A β-sheet face that mixes aromatic rings with exposed charges poses two chemical problems: covering the rings, and finding partners for polar groups that lose their water. The site on this lactococcin 972 family bacteriocin from Lactobacillus was such a surface, and the binder was an antibody Fv. All structures and binding outcomes here came from computation, without measurement.

Target sequence: MAATVYAQGGTWDYGVGNTYVWSYYSHNGRTHSASVKGNYSTSSGWTRPGVTARDSATKAWMGNQSSYNVK

Starting heavy and light chains, each numbered sequentially: VH: EVQLVQSGAEVKKPGSSVKVSCKASGYTFTDYDMNWVRQAPGQGLEWMGEITLKNGDTFYAQKFQGRVTITADKSTSTAYMELSSLRSEDTAVYYCARDKFKRTPPTLFAYWGQGTTVTVSS VL: DIQMTQSPSSLSASVGDRVTITCRISENIYDRLAWYQQKPGKAPKLLIYAASLLVDGVPSRFSGSGSGTDFTLTISSLQPEDFATYYCQHSYTATPTFGQGTKLEIK

Computed backbone of the complex, before any changes:
Amino acid sequence: MAATVYAQGGTWDYGVGNTYVWSYYSHNGRTHSASVKGNYSTSSGWTRPGVTARDSATKAWMGNQSSYNVK
Amino acid sequence: EVQLVQSGAEVKKPGSSVKVSCKASGYTFTDYDMNWVRQAPGQGLEWMGEITLKNGDTFYAQKFQGRVTITADKSTSTAYMELSSLRSEDTAVYYCARDKFKRTPPTLFAYWGQGTTVTVSS
Amino acid sequence: DIQMTQSPSSLSASVGDRVTITCRISENIYDRLAWYQQKPGKAPKLLIYAASLLVDGVPSRFSGSGSGTDFTLTISSLQPEDFATYYCQHSYTATPTFGQGTKLEIK
């Protein structure tokens, strides 16, 4: 499953494939981040405007999550 | 069958530019990212950059920022890498490589071109 | 900066030997590690991704293990076609980075 949506002034590309759960988020005006929960939870960390925040993890059997945040 | 066929060997003088092509077949060209990786004689592998063919966005390794330009022609299913201001340490084999997965999770180089030798000498 | 070190730099072994190559990373990268094989004059070949997942068509004598900072590639019974250089690669950051390589030579 995959989606690309406009969210909180930015573009959010996220989903889960055969192996990975991912979250990509870009925002041209605000500091932002991308995060996932799969077999483990990780984050891109805070990313400056104009640069895409990218994060992924190996997927869990269930309960995979993708998220983003804007400062 | 996925195939990546690169242009032929080049001999270049310092200060010039080189543009290497990579023609893709056997898959939907715009579904996957294309990457460029080089290898100097007797040395390891060094990622140079990528192009996301879905939207044309590029991302370059910091070392090559300002000297590398990665482009693509969707009508011919061909990616290009141009490296400017060549120096002798740019002598290497240059590879195009396709990601394993359609979405851009961790970069994994599953399919490779045959390599293009670029020799920079005076 | 994330530092990445393969060990050993080179290794001599005989057909039938079990060989182990290691890759150490300065930060926790979870399972975000891949292994490649490269023969002289040829492009690299992806063997293993996500630390332990074997690519279809790669012989089962190859295996990967580890998580966090320490990873290993094991060849359980070395074959003549396995003499090559092996590279680890992480994609923990947006910039894919390769280890320096381990050359596996015939003894």
């Amino acid at each position: 499953m995959a989606a690309t949506v406009y969210a909180q002034g930015g573009t959010w590309d996220y989903g889960v494939g055969n192996t990975y759960v991912w979250s990509y988020y870009s925002h041209n005006g605000r500091t932002h981040s991308a995060s996932v929960k799969g077999n483990y939870s990780t984050s891109s960390g805070w990313t400056r405007p104009g640069v895409t925040a990218r994060d992924s993890a190996t997927k869990a059997w269930m309960g995979n999550q993708s998220s983003y945040n804007v400062k | 069958e996925v195939q990546l066929v690169q242009s032929g060997a080049e001999v270049k003088k310092p200060g010039s530019s080189v543009k290497v092509s990579c023609k893709a077949s056997g898959y939907t060209f715009t579904d996957y990212d294309m990457n460029w990786v080089r290898q100097a004689p007797g040395q390891g592998l060094e990622w140079m950059g990528e192009i996301t063919l879905k939207n044309g966005d590029t991302f370059y390794a910091q070392k090559f920022q300002g000297r590398v330009t990665i482009t693509a022609d969707k009508s011919t299913s061909t990616a290009y890498m141009e490296l400017s201001s060549l120096r002798s340490e740019d002598t290497a084999v240059y590879y195009c490589a396709r990601d394993k997965f359609k979405r851009t999770p961790p970069t994994l180089f599953a399919y490779w071109g045959q390599g293009t030798t670029v020799t920079v000498s005076s | 900066d994330i530092q990445m070190t393969q060990s050993p730099s080179s290794l001599s072994a005989s057909v039938g030997d079990r060989v182990t190559i290691t890759c150490r990373i300065s930060e926790n990268i979870y399972d975000r590690l891949a292994w490649y094989q490269q023969k002289p004059g040829k492009a690299p070949k992806l063997l293993i991704y996500a630390a332990s997942l074997l690519v279809d068509g790669v012989p089962s004598r190859f295996s990967g293990s580890g998580s966090g900072t320490d990873f290993t590639l094991t060849i359980s019974s070395l074959q003549p076609e396995d003499f090559a250089t092996y590279y680890c690669q992480h994609s923990y950051t947006a910039t894919p980075t390769f280890g320096q390589g381990t050359k596996l030579e015939i003894k």

At the start, heavy CDR-H3 lay against target Y20 and W22, with salt-bridged contact to target D13, while heavy E50 paired with target R54. Light CDR-L1 engaged target Y40, T42, D55, S56 and T58.

Trial 1, heavy T104I+light D31E, greatly underperformed the starting design in silico. Heavy T104, in CDR-H3, had made a backbone hydrogen bond to target Y24, and light D31, in CDR-L1, had hydrogen-bonded to and packed against target Y40 and T58. No reliable pose emerged. Isoleucine may have crowded the loop, or glutamate overshot its partners.

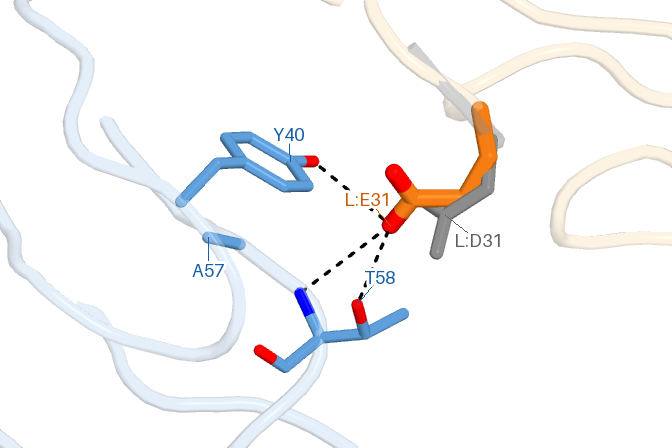
Light D31E beside target Y40, A57 and T58, with the old side chain gray, the new one orange and target residues blue. Only one of the repeated predictions is pictured each time, with dashes for its possible hydrogen bonds; the text counts only contacts that most of the models share.

In trial 2, heavy R103V+light R32G was predicted to bind worse. Heavy R103, in CDR-H3, had lain against target A2 and W22 and paired with D13. Light R32, in CDR-L1, had paired with target D55 and hydrogen-bonded to T42 and the S56 backbone. Neither replacement could supply those polar bonds, and the complex could not be modelled with confidence.

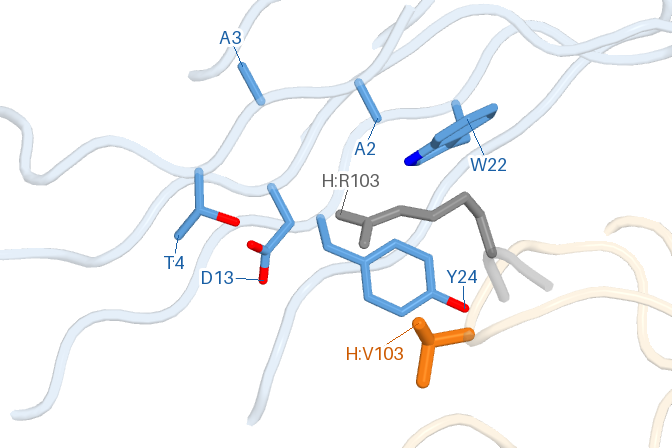
Heavy R103V near target A2, D13, W22 and Y24.

Heavy R103Y+light D31L, in trial 3, was expected to be a much weaker binder. Tyrosine removed the charge facing target D13, and leucine could not hydrogen-bond to target Y40 or T58. With no trustworthy pose, their effects could not be separated.

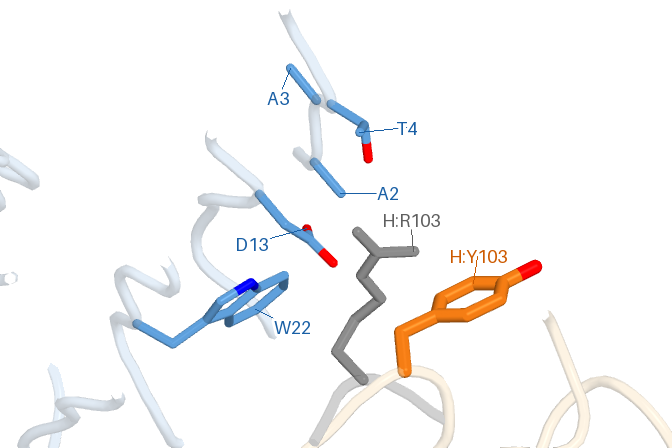
Heavy R103Y, laid onto the earlier design's pose, near target A2, D13 and W22.

Trial 4 tested light Y30T alone, and it was predicted to bind far worse. This CDR-L1 tyrosine had rested against target Y40 and T42. The variant had no dependable placement, suggesting that a small threonine could not replace the ring's broad packing surface.

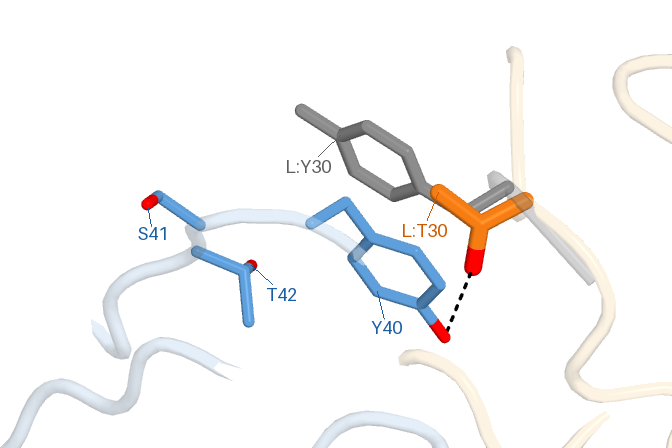
Light Y30T beside target Y40, S41 and T42.

With heavy F101Y+light Y49Q, trial 5 performed about the same in silico. The ring at heavy 101, in CDR-H3, still packed against target Y20. In the light framework, a glancing contact with target T19 and Y20 became a glutamine hydrogen bond to Y20. Heavy D33 also paired with target R54, but the added contacts brought no evident benefit.

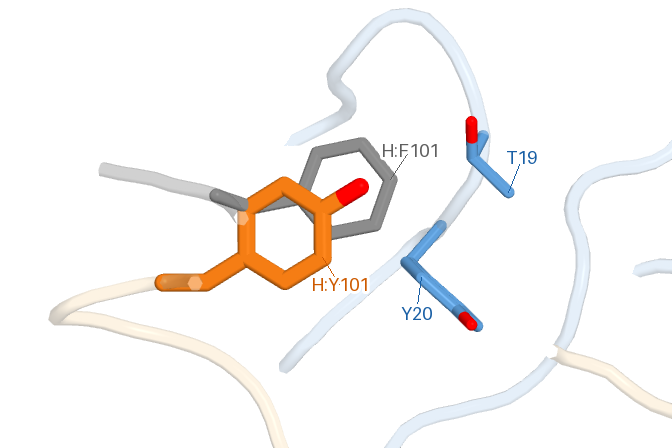
Heavy F101Y beside target T19 and Y20.

Heavy R103K left predicted binding essentially unchanged in trial 6. Lysine only brushed target Y24, giving up arginine's packing and its salt bridge to target D13. That bridge therefore seemed dispensable, even though it looked important in the model.

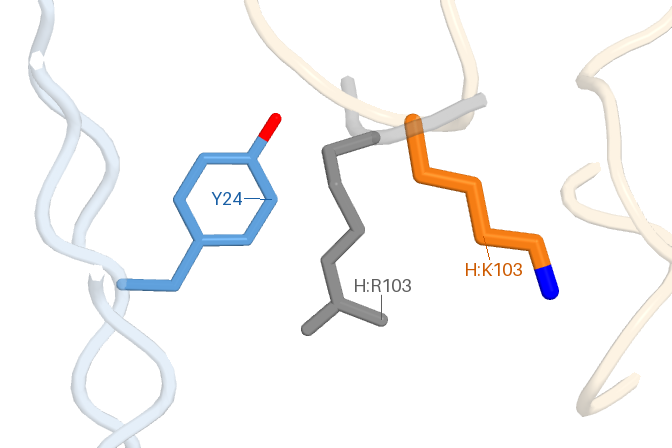
Heavy R103K near target Y24, with the old binder laid onto the new pose.

Trial 7, heavy L108F, was expected to bind about as well as the starting design. Both side chains at this CDR-H3 position merely grazed target Y20, so the ring apparently found little to cover. Heavy R103 gained a backbone hydrogen bond to target Y24.

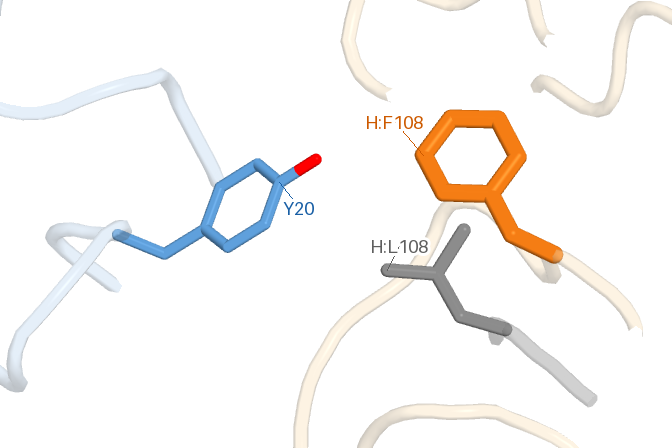
Heavy L108F near target Y20.

In trial 8, heavy R103V+light D31Y underperformed badly in silico. Valine lacked arginine's reach toward target W22, and tyrosine put a bulky ring where aspartate had bonded to target Y40 and T58. Either could have contributed, and the pose was too uncertain to say.

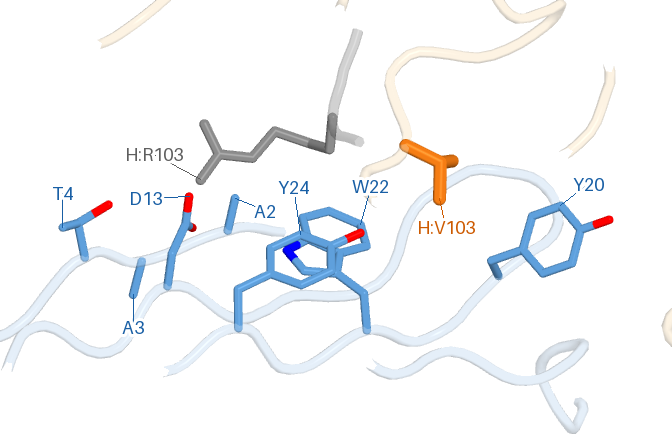
Heavy R103V near target D13, Y20, W22 and Y24.

Trial 9 combined heavy F101L+light A94N, with little change in predicted binding. Leucine still packed against target Y20, suggesting that this contact did not require a ring. In CDR-L3, asparagine just reached target R54, where alanine had made no lasting contact. Heavy D33 paired with R54, and heavy R103 left target A2.

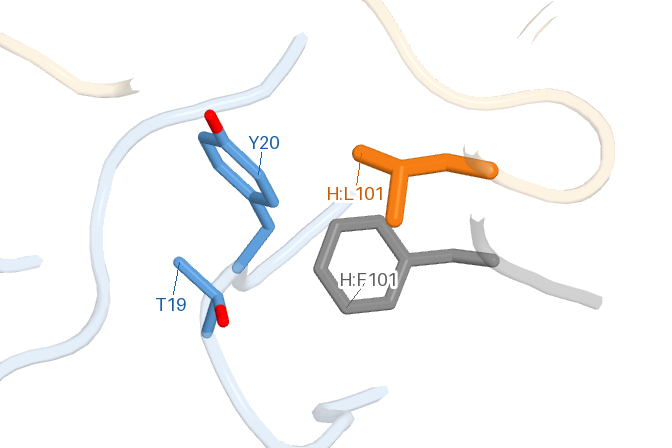
Heavy F101L beside target T19 and Y20.

A much weaker binder was expected from heavy R103G+light A50W in trial 10. Glycine removed the side chain covering target W22, while tryptophan enlarged a CDR-L2 residue that had only skimmed target Y20 and T58. Lost packing and crowding were both plausible, but no credible pose distinguished them.

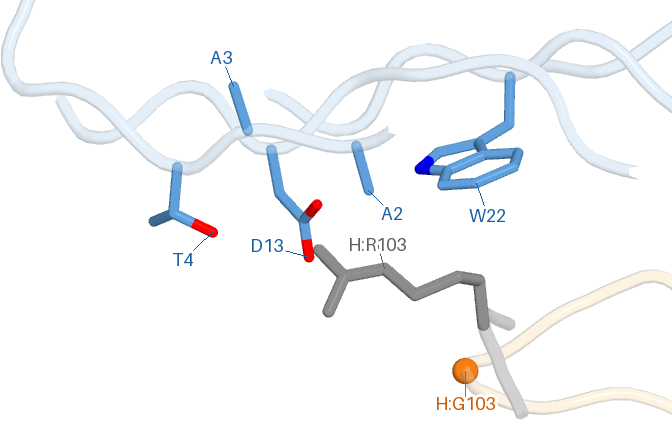
Heavy R103G, laid onto the earlier design's pose, near target A2, D13 and W22.

Trial 11, heavy T104G, outperformed the starting design in silico and became the working design. The backbone kept its hydrogen bond to target Y24 and added one to S56. Heavy R103 traded target A2 for Y24, heavy D33 paired with target R54, and heavy P106 lost its packing on target Y20. Removing the branched side chain probably let the loop settle against the sheet, which would also fit the poor showing of the isoleucine variant in trial 1.

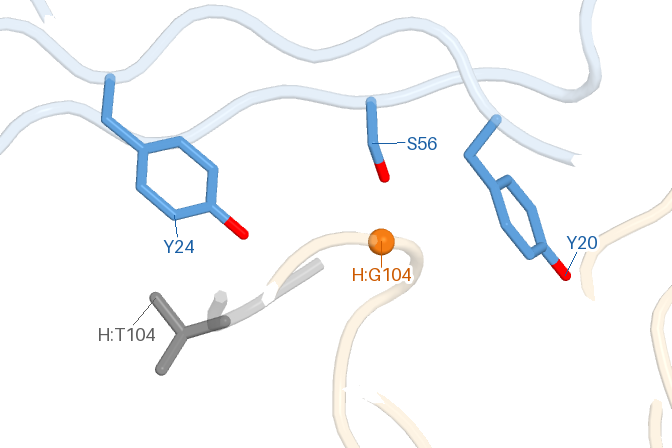
Heavy T104G near target Y20, Y24 and S56, with the old binder laid onto the new pose.

Heavy N55Y+R103M, in trial 12, was predicted to bind better than the working design, and both replacements were carried forward. In CDR-H2, asparagine had made no steady contact, whereas tyrosine packed against target Y24 and T52 and hydrogen-bonded to D13. Methionine lost the salt bridge but kept arginine's packing on target D13, W22 and Y24, as suits a long, flexible chain. Heavy D57 also bonded to target T52, and heavy F59 met target R54. Neither replacement could be credited alone.

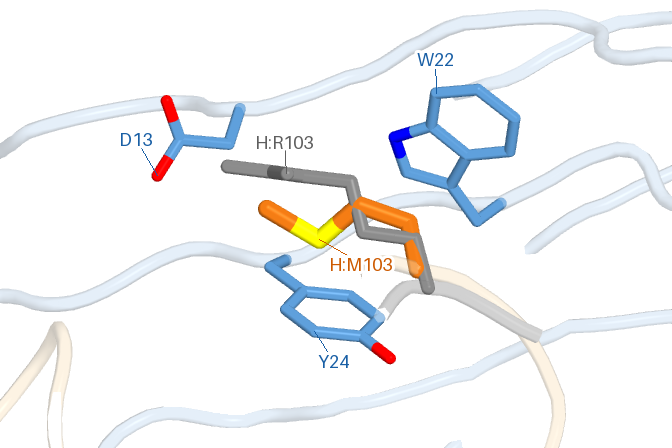
Heavy R103M beside target D13, W22 and Y24.

In trial 13, heavy Y55W roughly matched the working design in silico and was not retained. Tryptophan preserved the packing on target Y24 and T52 without the hydrogen bond to D13, suggesting that aromatic surface mattered more than the hydroxyl.

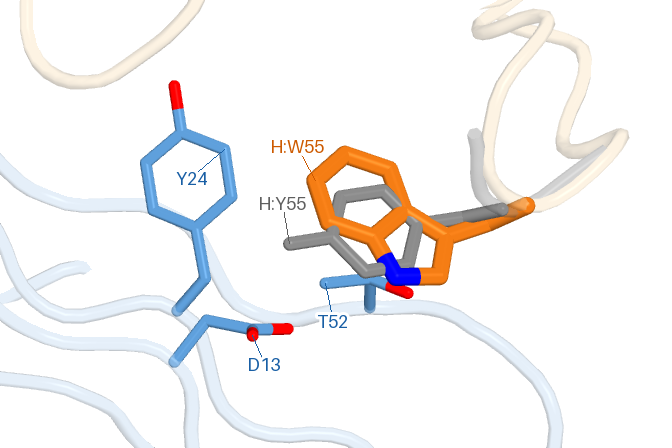
Heavy Y55W beside target D13, Y24 and T52.

Light A94N+P96A was expected to be a stronger binder in trial 14, and this variant became the working design. Neither CDR-L3 position had held a steady contact. Asparagine now hydrogen-bonded to target R54, while alanine remained out of contact. Light Y92 bonded to target D55 and light T93 packed against R54, which heavy F59 left. The heavy G104 bond to target S56, which came and went between models, reappeared. Since A94N had accompanied no gain in trial 9, removing proline may have helped reposition the loop, though the backgrounds also differed.

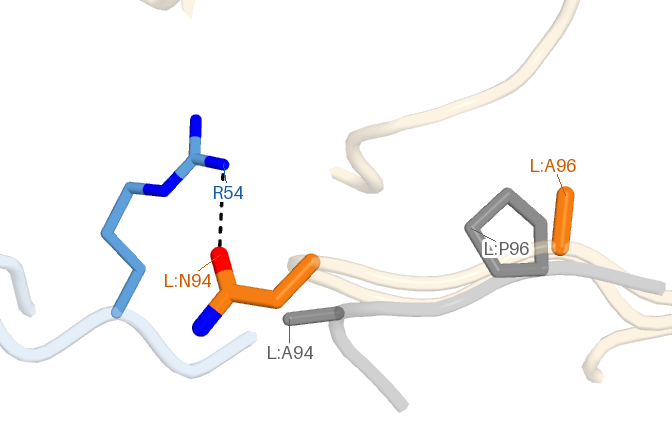
Light A94N+P96A near target R54.

Trial 15, light D31I+Y92R, was predicted to bind far worse than the working design. Isoleucine still packed against target Y40 and T58 but could not hydrogen-bond to them, and arginine lost tyrosine's bond to target D55. Light R32 lost its salt bridge to D55, light Y30 its packing on target T42, and heavy G104 its bond to target S56. The damage apparently spread through a shared network.

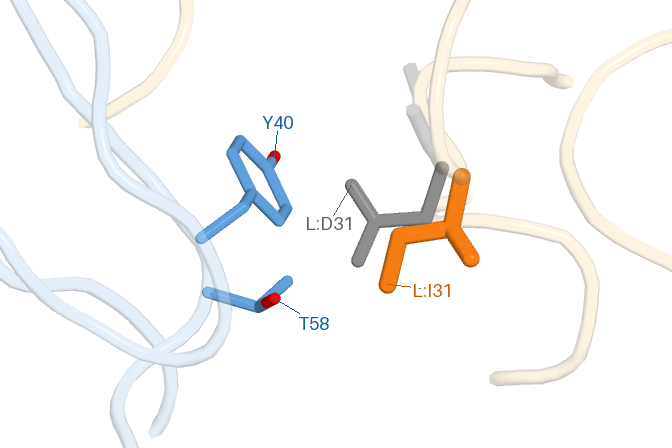
Light D31I beside target Y40 and T58.

Heavy K100L made no appreciable difference in silico in trial 16 and was not kept. Neither residue at this CDR-H3 position steadily touched the target, so leucine presumably had nothing there to cover. The heavy G104 bond to target S56 dropped out again.

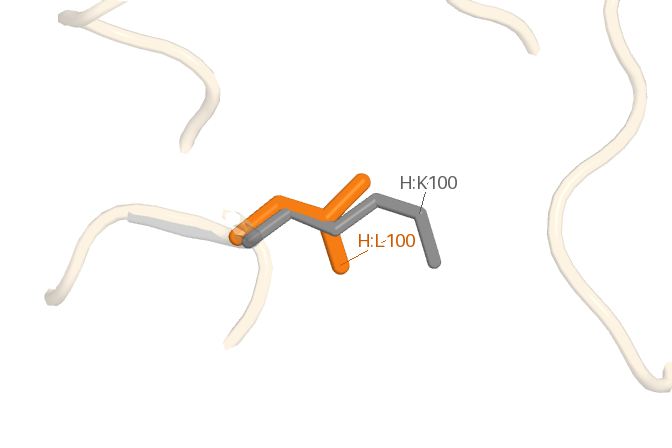
Heavy K100L, with no target residue close enough to be drawn.

The best design overall came from trial 14 and carried heavy N55Y+R103M+T104G and light A94N+P96A. It was predicted to bind far better than the start, with a confidently modelled interface.

Final sequences: VH: EVQLVQSGAEVKKPGSSVKVSCKASGYTFTDYDMNWVRQAPGQGLEWMGEITLKYGDTFYAQKFQGRVTITADKSTSTAYMELSSLRSEDTAVYYCARDKFKMGPPTLFAYWGQGTTVTVSS VL: DIQMTQSPSSLSASVGDRVTITCRISENIYDRLAWYQQKPGKAPKLLIYAASLLVDGVPSRFSGSGSGTDFTLTISSLQPEDFATYYCQHSYTNTATFGQGTKLEIK

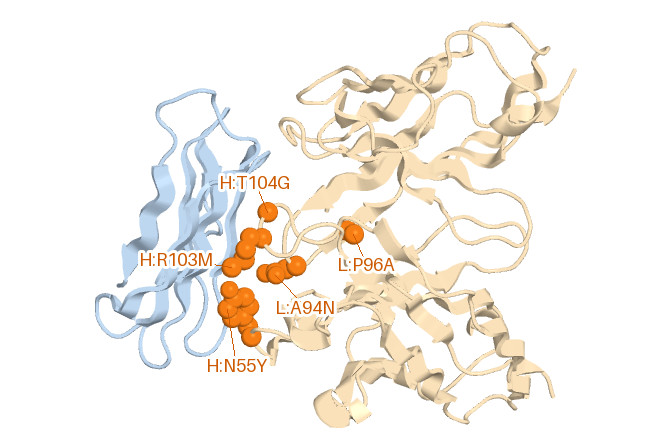
The whole final complex, with the target pale blue, the binder pale orange and side chains that differ from the start as orange spheres.

The predictions favored keeping light CDR-L1 intact: a ring at light 30 against target Y40 and T42, aspartate at light 31 for Y40 and T58, and arginine at light 32 for D55. Only Y30 was tested alone, but every variant that altered these positions underperformed in silico. On the heavy chain, they favored glycine at 104 for backbone bonding to target Y24, a long, flexible side chain at 103, an aromatic at 55 over target Y24 and T52, and a ring or leucine at 101 against target Y20. Target R54 was met by heavy D33 and E50 and light N94, with light A96 in the same loop, and target D13 by heavy K54 and Y55. The changes to avoid, by these predictions, were shrinking light Y30 and, less certainly, adding bulk at heavy 104 or light 50, shortening heavy 103, or stripping the hydrogen bonds from light 31 and 92.